Designing a minibinder for a Pasteurellaceae nitrogen regulatory protein homolog

A lone phenylalanine in a loop was the only aromatic residue at this site on the target, a nitrogen regulatory protein homolog from Pasteurellaceae. The rest of the site mixed aliphatic side chains with charged ones and a glycine-rich loop. The binder was a helical miniprotein of 72 residues.

Target sequence: MKITELLSPENIRQGVSFSSKKRLFESIAHFVEEQILAEKGEQACFECLFEREKLGNSGLGNGIAMPKAKIPVTVSDKAIAVFMQLDNPIDYDAFDGKPVDLIFALLIPENQCETYIPVLASLIEKLTDKNVLKQLRSAKSADEIWQVFEITDQSETTFEEVKE

Starting binder: SRAIERYRRILARIISDFKDGKESKEKFGKKKDKLLKKIAKRLESDDDEDDDDEEEKRKLRSIIILLHFPVI

Modelled complex:
């Protein structure tokens, strides 16, 4: 599955700031509220993210994190991805000691978790690529971030497509 | 490679203890984070670029990826 099949351009935020990891999780949950139909869906998303983080820190190293959670199918029957680029890195207690300025969040309906195991593995490999991170940090708008993900999705096929 | 086998055994025990209900979510996460920090420290010796070091680095990265997967 491609990154651009998980993430939509409307789910990219740039130039945001948070005082803490908890505030970040609250913001992710608030941002996706309009994409879910459950009356208390925002609170459910936040609680799922917060509790899942207790099972292990979501920092991937080099200032990017991938907070993730299973959510009830009553909250959403589709996976929801959110990307955020922060103006100010936040303390994350990541394994490499670096603060986090890039966030790729993923909310997966409970009945789809096995389908997403290989997707998570592929996503982690792409998001730990230093060239991808350099391109993401050079982007100056949500549209440029989206283009980085489009290019990243094409790198699996050939470099010849870049020349056309 | 002795270190990689040790890390895999530690991870398997952490997962087994959690699945058996012997550990809280918080303790499980702390043990995984501690293992991840230990692996990251070993990766800091990446100034050596021979083939054996590169294969060891790939194996260590695969363990790091497994540490991020949900336990279910």
């Amino acid at each position: 599955m491609k990154i651009t099949e998980l993430l939509s351009p409307e789910n990219i935020r740039q130039g945001v700031s948070f005082s803490s990891k908890k505030r970040l999780f609250e913001s992710i949950a608030h941002f996706v509220e309009e994409q879910i139909l459950a009356e208390k869906g925002e609170q459910a998303c936040f609680e799922c993210l917060f509790e899942r983080e207790k099972l292990g820190n979501s920092g991937l190293g080099n200032g990017i994190a991938m907070p993730k959670a299973k959510i009830p199918v009553t909250v959403s029957d589709k996976a929801i991805a959110v990307f955020m680029q922060l103006d100010n890195p936040i303390d994350y207690d990541a394994f490499d000691g670096k603060p986090v300025d890039l966030i790729f969040a993923l909310l997966i309906p409970e009945n789809q978790c096995e389908t997403y195991i290989p997707v998570l593995a592929s996503l982690i490999e792409k998001l730990t690529d230093k060239n991808v991170l350099k391109q993401l940090r050079s982007a100056k708008s949500a549209d440029e971030i989206w283009q980085v993900f489009e290019i990243t999705d094409q790198s699996e096929t050939t470099f010849e497509e870049v020349k056309e | 490679s002795r270190a990689i086998e040790r890390y895999r055994r530690i991870l398997a025990r952490i997962i087994s203890d959690f699945k058996d209900g012997k550990e809280s979510k918080e303790k499980f996460g702390k043990k995984k984070d501690k293992l991840l920090k230990k692996i990251a420290k070993r990766l800091e010796s990446d100034d050596d670029e021979d083939d054996d070091d590169e294969e060891e680095k790939r194996k260590l990265r695969s363990i790091i990826i497994l540490l991020h997967f949900p336990v279910i």

All structures and outcomes here were computed, and none was measured at the bench. Each design carried one or more substitutions in the binder and was compared with the parent, the best design up to that point. The first parent could not be placed on the target with confidence.

Design 1. S to E at position 45 was predicted to be harmless, though no help either. It added a negative charge to the binder's second helix, but neither version had a reliable binding mode in which to judge that charge. The parent stayed.

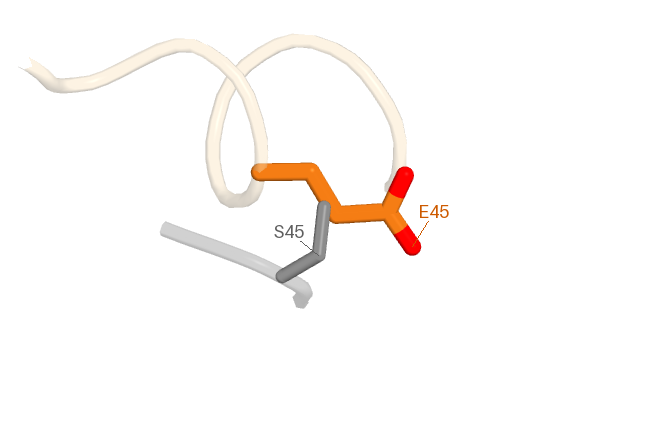
S to E at position 45, with the old side chain gray and the new one orange; target residues, blue in these close-ups, were too distant to draw here. Throughout, dashed lines are the polar contacts of just the one model drawn; some don't hold up in repeat predictions, and the text doesn't count them.

Design 2. G to L at position 29 was inferior by the score and was dropped. A branched hydrophobic group now stood where the second helix had no side chain. The binder's placement remained uncertain, so no contact could explain the decline.

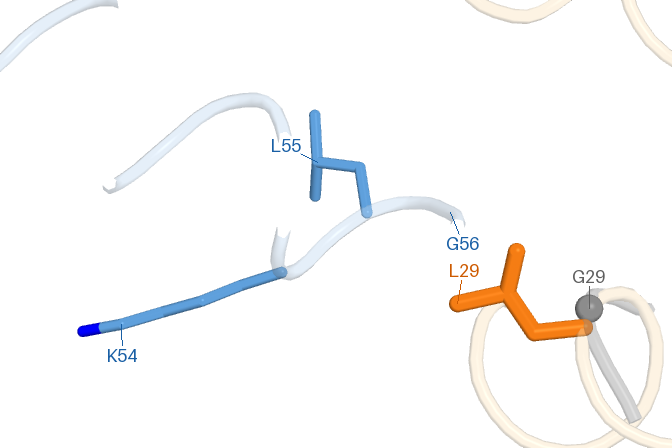
G to L at position 29 near target K54, L55 and G56, with the old binder laid onto the new pose.

Design 3. K to I at position 32, D to N at 33 and K to R at 37 were together expected to enhance affinity, and this became the parent. The binder now had a defined position, with all three second-helix residues facing target loops. I32 grazed target L55 and G56, N33 lay against target N57 and hydrogen-bonded to its backbone, and R37 rested on target F95. An amide suits exposed backbone, and arginine's long, flat-ended side chain suits an aromatic ring, but the credit belonged to the trio.

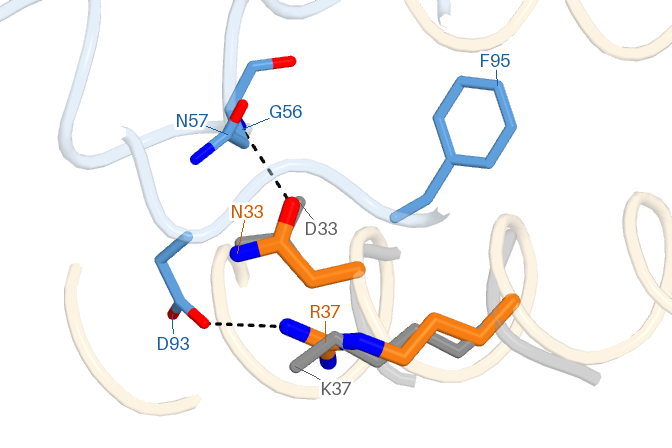
K to R at position 37 and D to N at 33, with target G56, N57, D93 and F95.

Design 4. With G to F at position 29 and F to R at 69, the predicted affinity hardly moved, and the parent was kept. G29 had only skimmed target K54, L55 and G56, whereas F29 packed on L55. In the third helix, R69 retained the phenylalanine's contact with target I117 but not with L120. The binder shifted: its I64 reached target F95 and its I65 reached E125, while its F18 and F28 left L55 and its K25 lost a salt bridge to E51. Gains and losses may have cancelled.

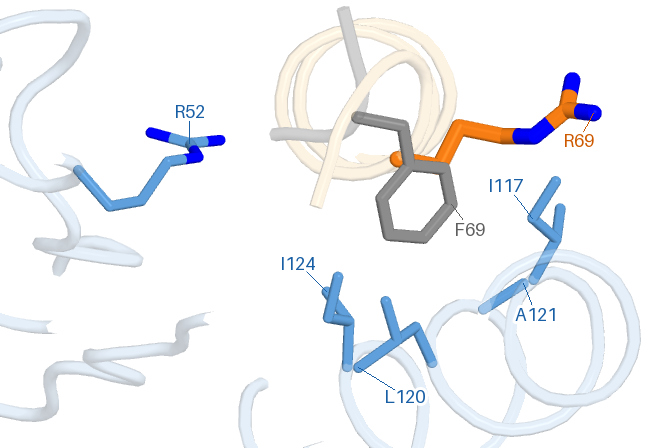
F to R at position 69, with target R52, I117, L120, A121 and I124.

Design 5. F to W at position 28 and P to W at 70 were predicted to be harmful. In the parent, F28 lay on target L55, and P70, in the binder's tail, brushed target R52. With both tryptophans, the binder could no longer be placed reliably. Either large ring may have been too bulky, and the pair was discarded.

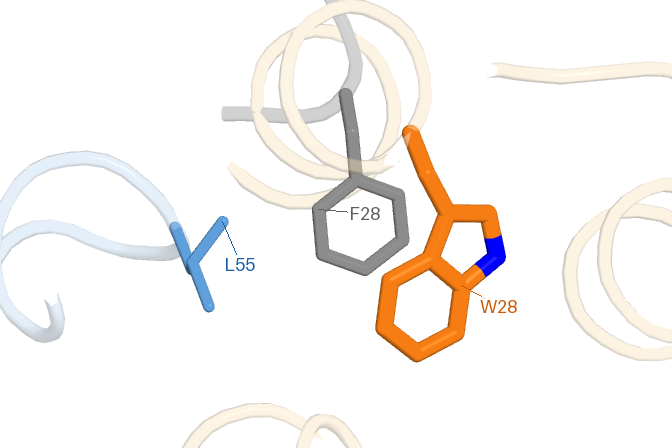
F to W at position 28, beside target L55.

Design 6. F to H at position 28, I to V at 65 and F to I at 69 left the score about level. Each new side chain kept its predecessor's target partners: L55 for H28, A121 and I124 for V65, and I117 and L120 for I69. Binder H68 also gained a backbone hydrogen bond to target K68. These patches seemed to tolerate somewhat smaller residues, but the parent was not replaced.

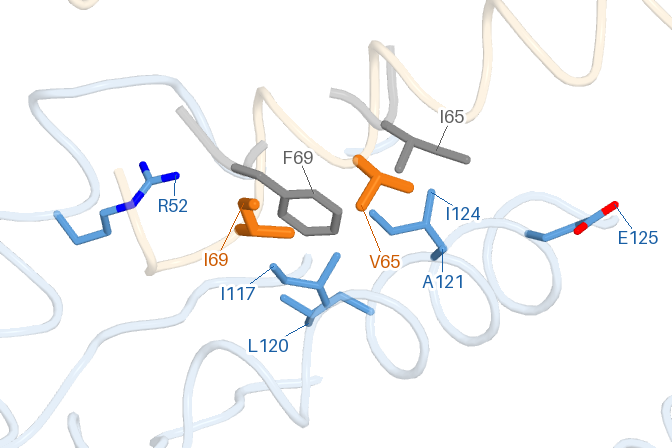
F to I at position 69 and I to V at 65, with target R52, I117, L120, A121, I124 and E125.

Design 7. K to P at position 25 and I to V at 39 proved far superior by the score, and both were carried forward. K25 had formed a salt bridge with target E51 and packed on L55, while P25 just grazed K54 and L55. Neither residue at 39 touched the target steadily, and binder H68 lost a hydrogen bond and packing with target K68. These contacts did not explain the gain. Proline often suits the start of a helix, so it may have steadied the binder's fold.

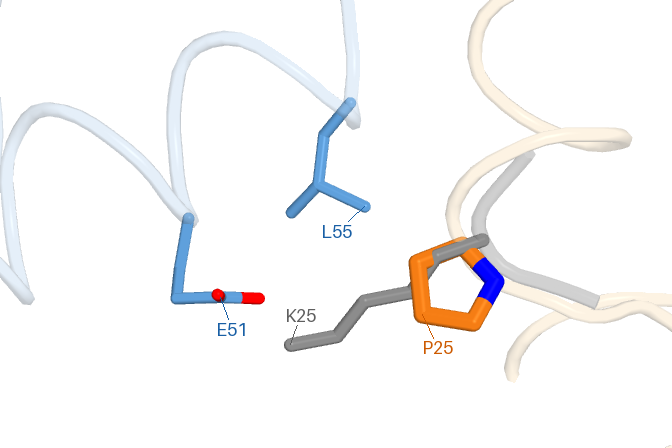
K to P at position 25, with target E51 and L55.

Design 8. F to L at position 69, on its own, was expected to enhance affinity greatly and gave the next parent. In the outgoing parent, F69 lay against target M66, K68, L120 and I124, whereas L69 settled on L120 and A121. The tail gained contacts too: binder P70 made a backbone hydrogen bond to target R52, and binder I72 packed on target A69 and I108. Leucine probably fitted the hydrophobic helix face in a way that let the tail lie down beside it.

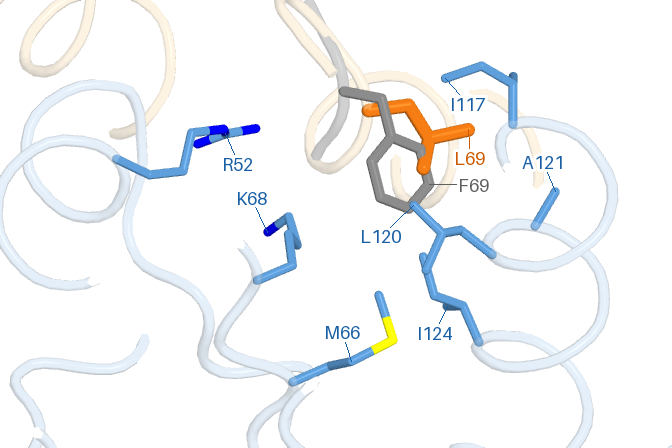
F to L at position 69, with target R52, M66, K68, I117, L120, A121 and I124.

Design 9. L to T at position 69 and I to V at 72 were expected to reduce affinity and were not kept. T69 exchanged packing on target L120 and A121 for a backbone hydrogen bond to R52. I72 had nestled among target K68, A69, I108 and L120, but V72 found no lasting partner. Binder H68 and P70 lost their backbone bonds to target R52, and binder V71 left L55. The shorter side chains apparently anchored the tail less well.

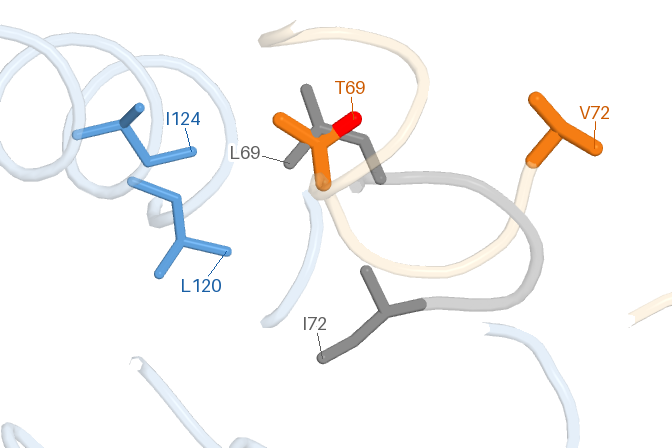
I to V at position 72 and L to T at 69 near target L120 and I124, with the old binder laid onto the new pose.

Design 10. S to G at position 24 and L to Y at 69 scored as inferior to the parent, which stayed. Position 24, in a binder loop, made no consistent target contact either way. Y69 packed on target I117 and L120 instead of L120 and A121, and formed a backbone hydrogen bond to R52. Binder P70 reached target L120, but both it and H68 lost their bonds to R52, and binder V71 came off L55. As with phenylalanine, an aromatic ring here may have displaced the tail.

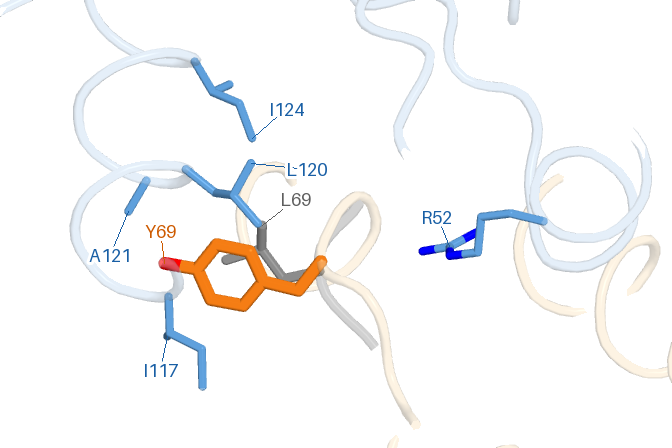
L to Y at position 69, with target R52, I117, L120, A121 and I124.

Design 11. S to G at position 24, this time with I to V at 72, was predicted to be harmful and was set aside. G24 again stayed clear of the target. V72 gave up isoleucine's packing on target K68, A69, I108 and L120 and merely brushed R52. Valine, one carbon shorter, seemed unable to fill that pocket, although a more flexible loop at 24 could also have contributed.

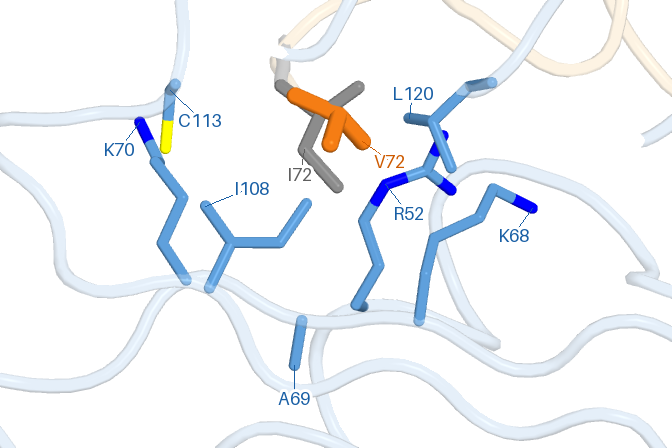
I to V at position 72, with target R52, K68, A69, K70, I108, C113 and L120.

Design 12. L to T at position 36, H to L at 68 and V to L at 71 were expected to reduce affinity, so the parent remained. T36 still touched target F95. L68 kept histidine's packing on target L60 and I124 and its backbone bond to K68, but lost S58 and the bond to R52. V71 had packed on target L55 and made a backbone hydrogen bond to K70, while L71 held neither. Binder I72 also left target K68, A69 and I108. A new salt bridge from binder E26 to target K54, and packing of binder L69 on I124, apparently could not make up for the loosened tail.

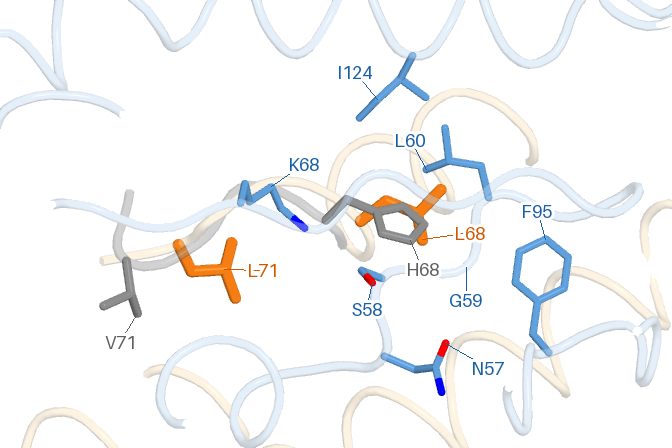
H to L at position 68 and V to L at 71, with target N57, S58, G59, L60, K68, F95 and I124.

Design 13. I to K at position 32, N to H at 33 and H to W at 68 were far inferior by the score and went no further. K32 hydrogen-bonded to the backbone of target L55, which I32 had only grazed. H33 moved its hydrogen bond from the backbone of target N57 to that of D93 and packed on N57, A94 and F95. W68 bonded to the backbone of target G59 and lay on L60, F95, I124 and T128, but lacked histidine's bonds to R52 and K68. The binder shifted, bringing its P25 and E26 to target L55 and K54, while its P70, V71 and I72 lost R52, L55 and K68, respectively. The new contacts seemed to come at the tail's expense.

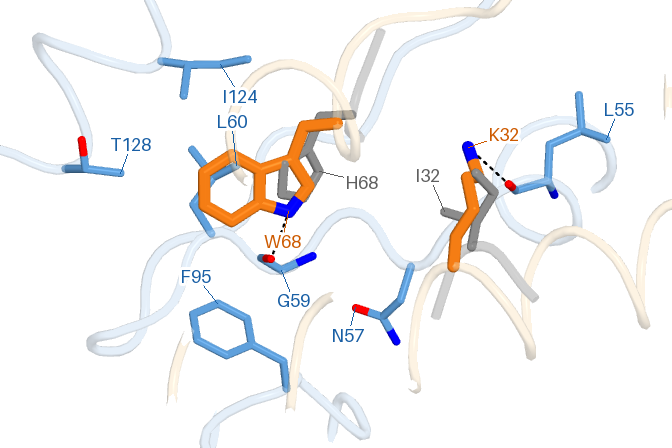
H to W at position 68 and I to K at 32, with target L55, N57, G59, L60, F95, I124 and T128.

Design 14. F to L at position 18, G to Y at 29 and P to Y at 70 were predicted to be very harmful and were rejected. In the parent, first-helix F18 packed on target L55, G29 skimmed target K54 through G56, and P70 made its backbone bond to target R52. The variant had no dependable binding mode. Either tyrosine could have crowded this stretch, though the smaller residue at 18 may also have mattered.

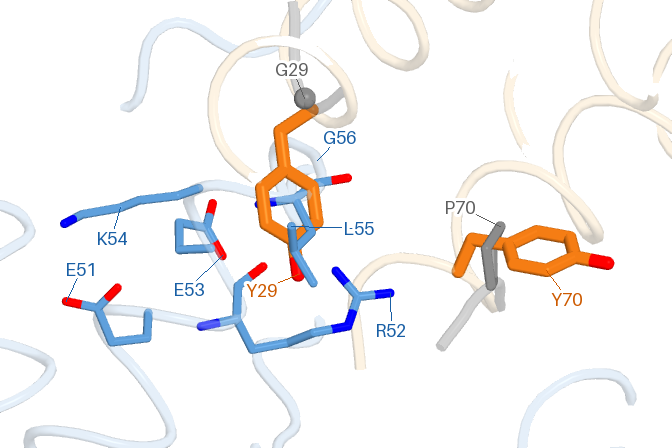
G to Y at position 29 and P to Y at 70 near target E51 through G56, with the variant laid onto the earlier design's pose.

Design 15. R to Q at position 37, I to M at 65 and L to V at 69 were expected to reduce affinity sharply, leaving the parent in place. R37 had covered target F95, I65 had packed on target A121, I124 and E125, and L69 on L120 and A121. Afterward the binder could not be positioned with confidence. Disturbing two hydrophobic patches at once may have been too much.

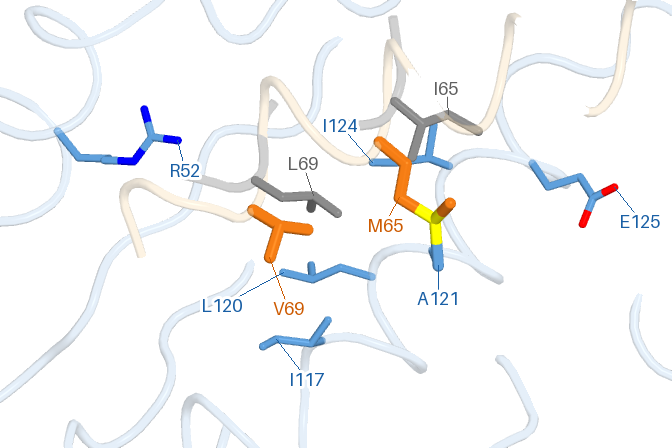
L to V at position 69 and I to M at 65, with target R52, I117, L120, A121, I124 and E125.

Design 16. S to A at position 62 was predicted to be harmless but brought no clear gain, and it was not adopted. Alanine generally favors helices, yet neither residue at this third-helix position made steady contact with the target.

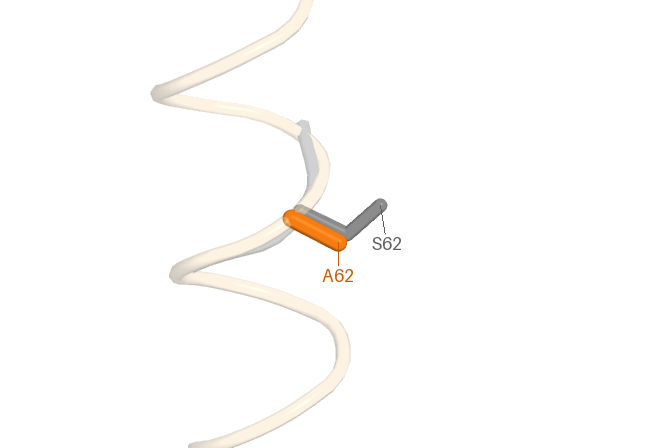
S to A at position 62, with no target residue near enough to draw.

Design 17. I to T at position 32, A to Y at 40 and H to E at 68 were far inferior by the score, and the parent held. Previously I32 had grazed target L55 and G56, A40 had sat against target F95, and H68 had packed on target S58, L60 and I124 while making backbone bonds to R52 and K68. No trustworthy placement survived. Tyrosine may have been too large beside F95, or glutamate poorly suited to hydrophobic neighbors.

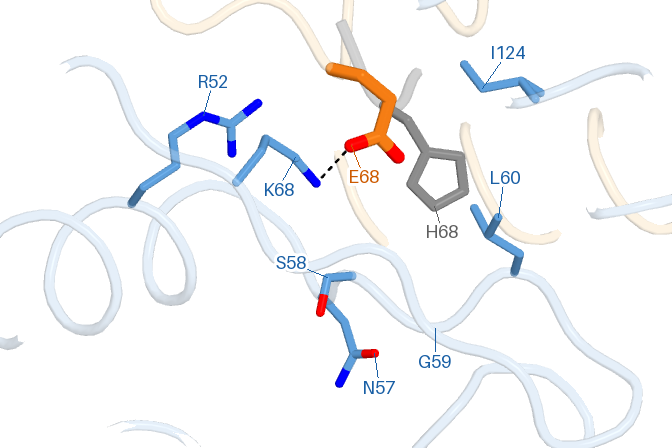
H to E at position 68, with target R52, N57, S58, G59, L60, K68 and I124.

Design 18. F to L at position 18, F to Y at 28 and R to F at 37 were predicted to be strongly harmful and were not kept. L18 only just reached target L55, where F18 had packed, while Y28 stayed on L55 and F37 stayed on F95. Binder P70, V71 and I72 again lost target R52, L55 and K68, respectively. The local changes looked too modest to explain the drop, but thinner cover around L55 may have unsettled the tail.

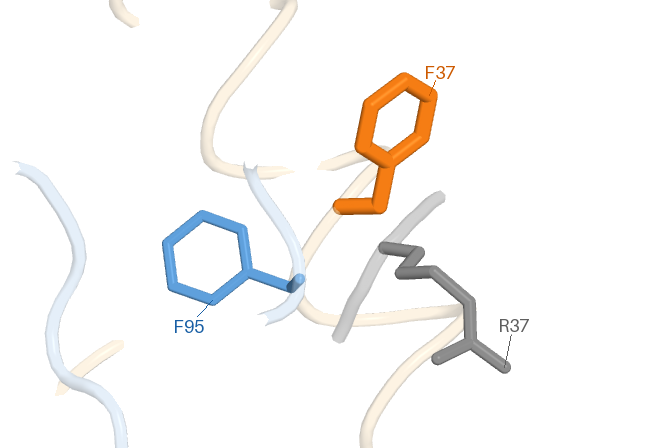
R to F at position 37, beside target F95.

The best overall was design 8, far superior to the start by the score and with a confidently predicted interface. It combined P25, I32, N33, R37, V39 and L69.

Final binder: SRAIERYRRILARIISDFKDGKESPEKFGKKINKLLRKVAKRLESDDDEDDDDEEEKRKLRSIIILLHLPVI

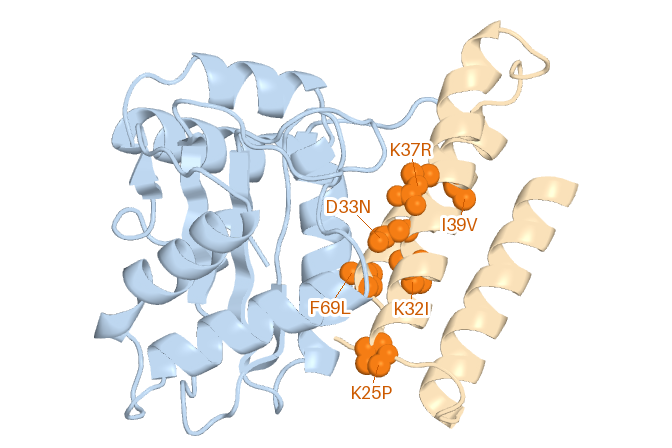
The final complex, with the target pale blue, the binder pale orange and side chains that differ from the start as orange spheres.

The predictions favored a binder that covered three hydrophobic patches. Target L55 took the aromatic F18 and F28, along with V71. Target F95 took aliphatic L36, long R37 and small A40, with the nearby amide of N33 bonding to the backbone of target N57. The target helix bearing L120, A121 and I124 took medium aliphatic side chains at binder positions 65 and 69. Leucine rather than phenylalanine at 69 was the only gain traced to a single substitution.

They also favored a well-seated binder end, with H68 against target S58, L60 and I124, backbone bonds from positions 68, 70 and 71 to target R52, K68 and K70, and isoleucine at 72 reaching target A69, I108 and L120. Away from these anchors, proline at 25 and valine at 39 were favored as a pair.

The predictions argued against large aromatics at binder position 70, valine at 72, and replacing H68 or L69, although this evidence came from combined substitutions. New salt bridges and hydrogen bonds elsewhere did not rescue designs whose tails had lost their contacts.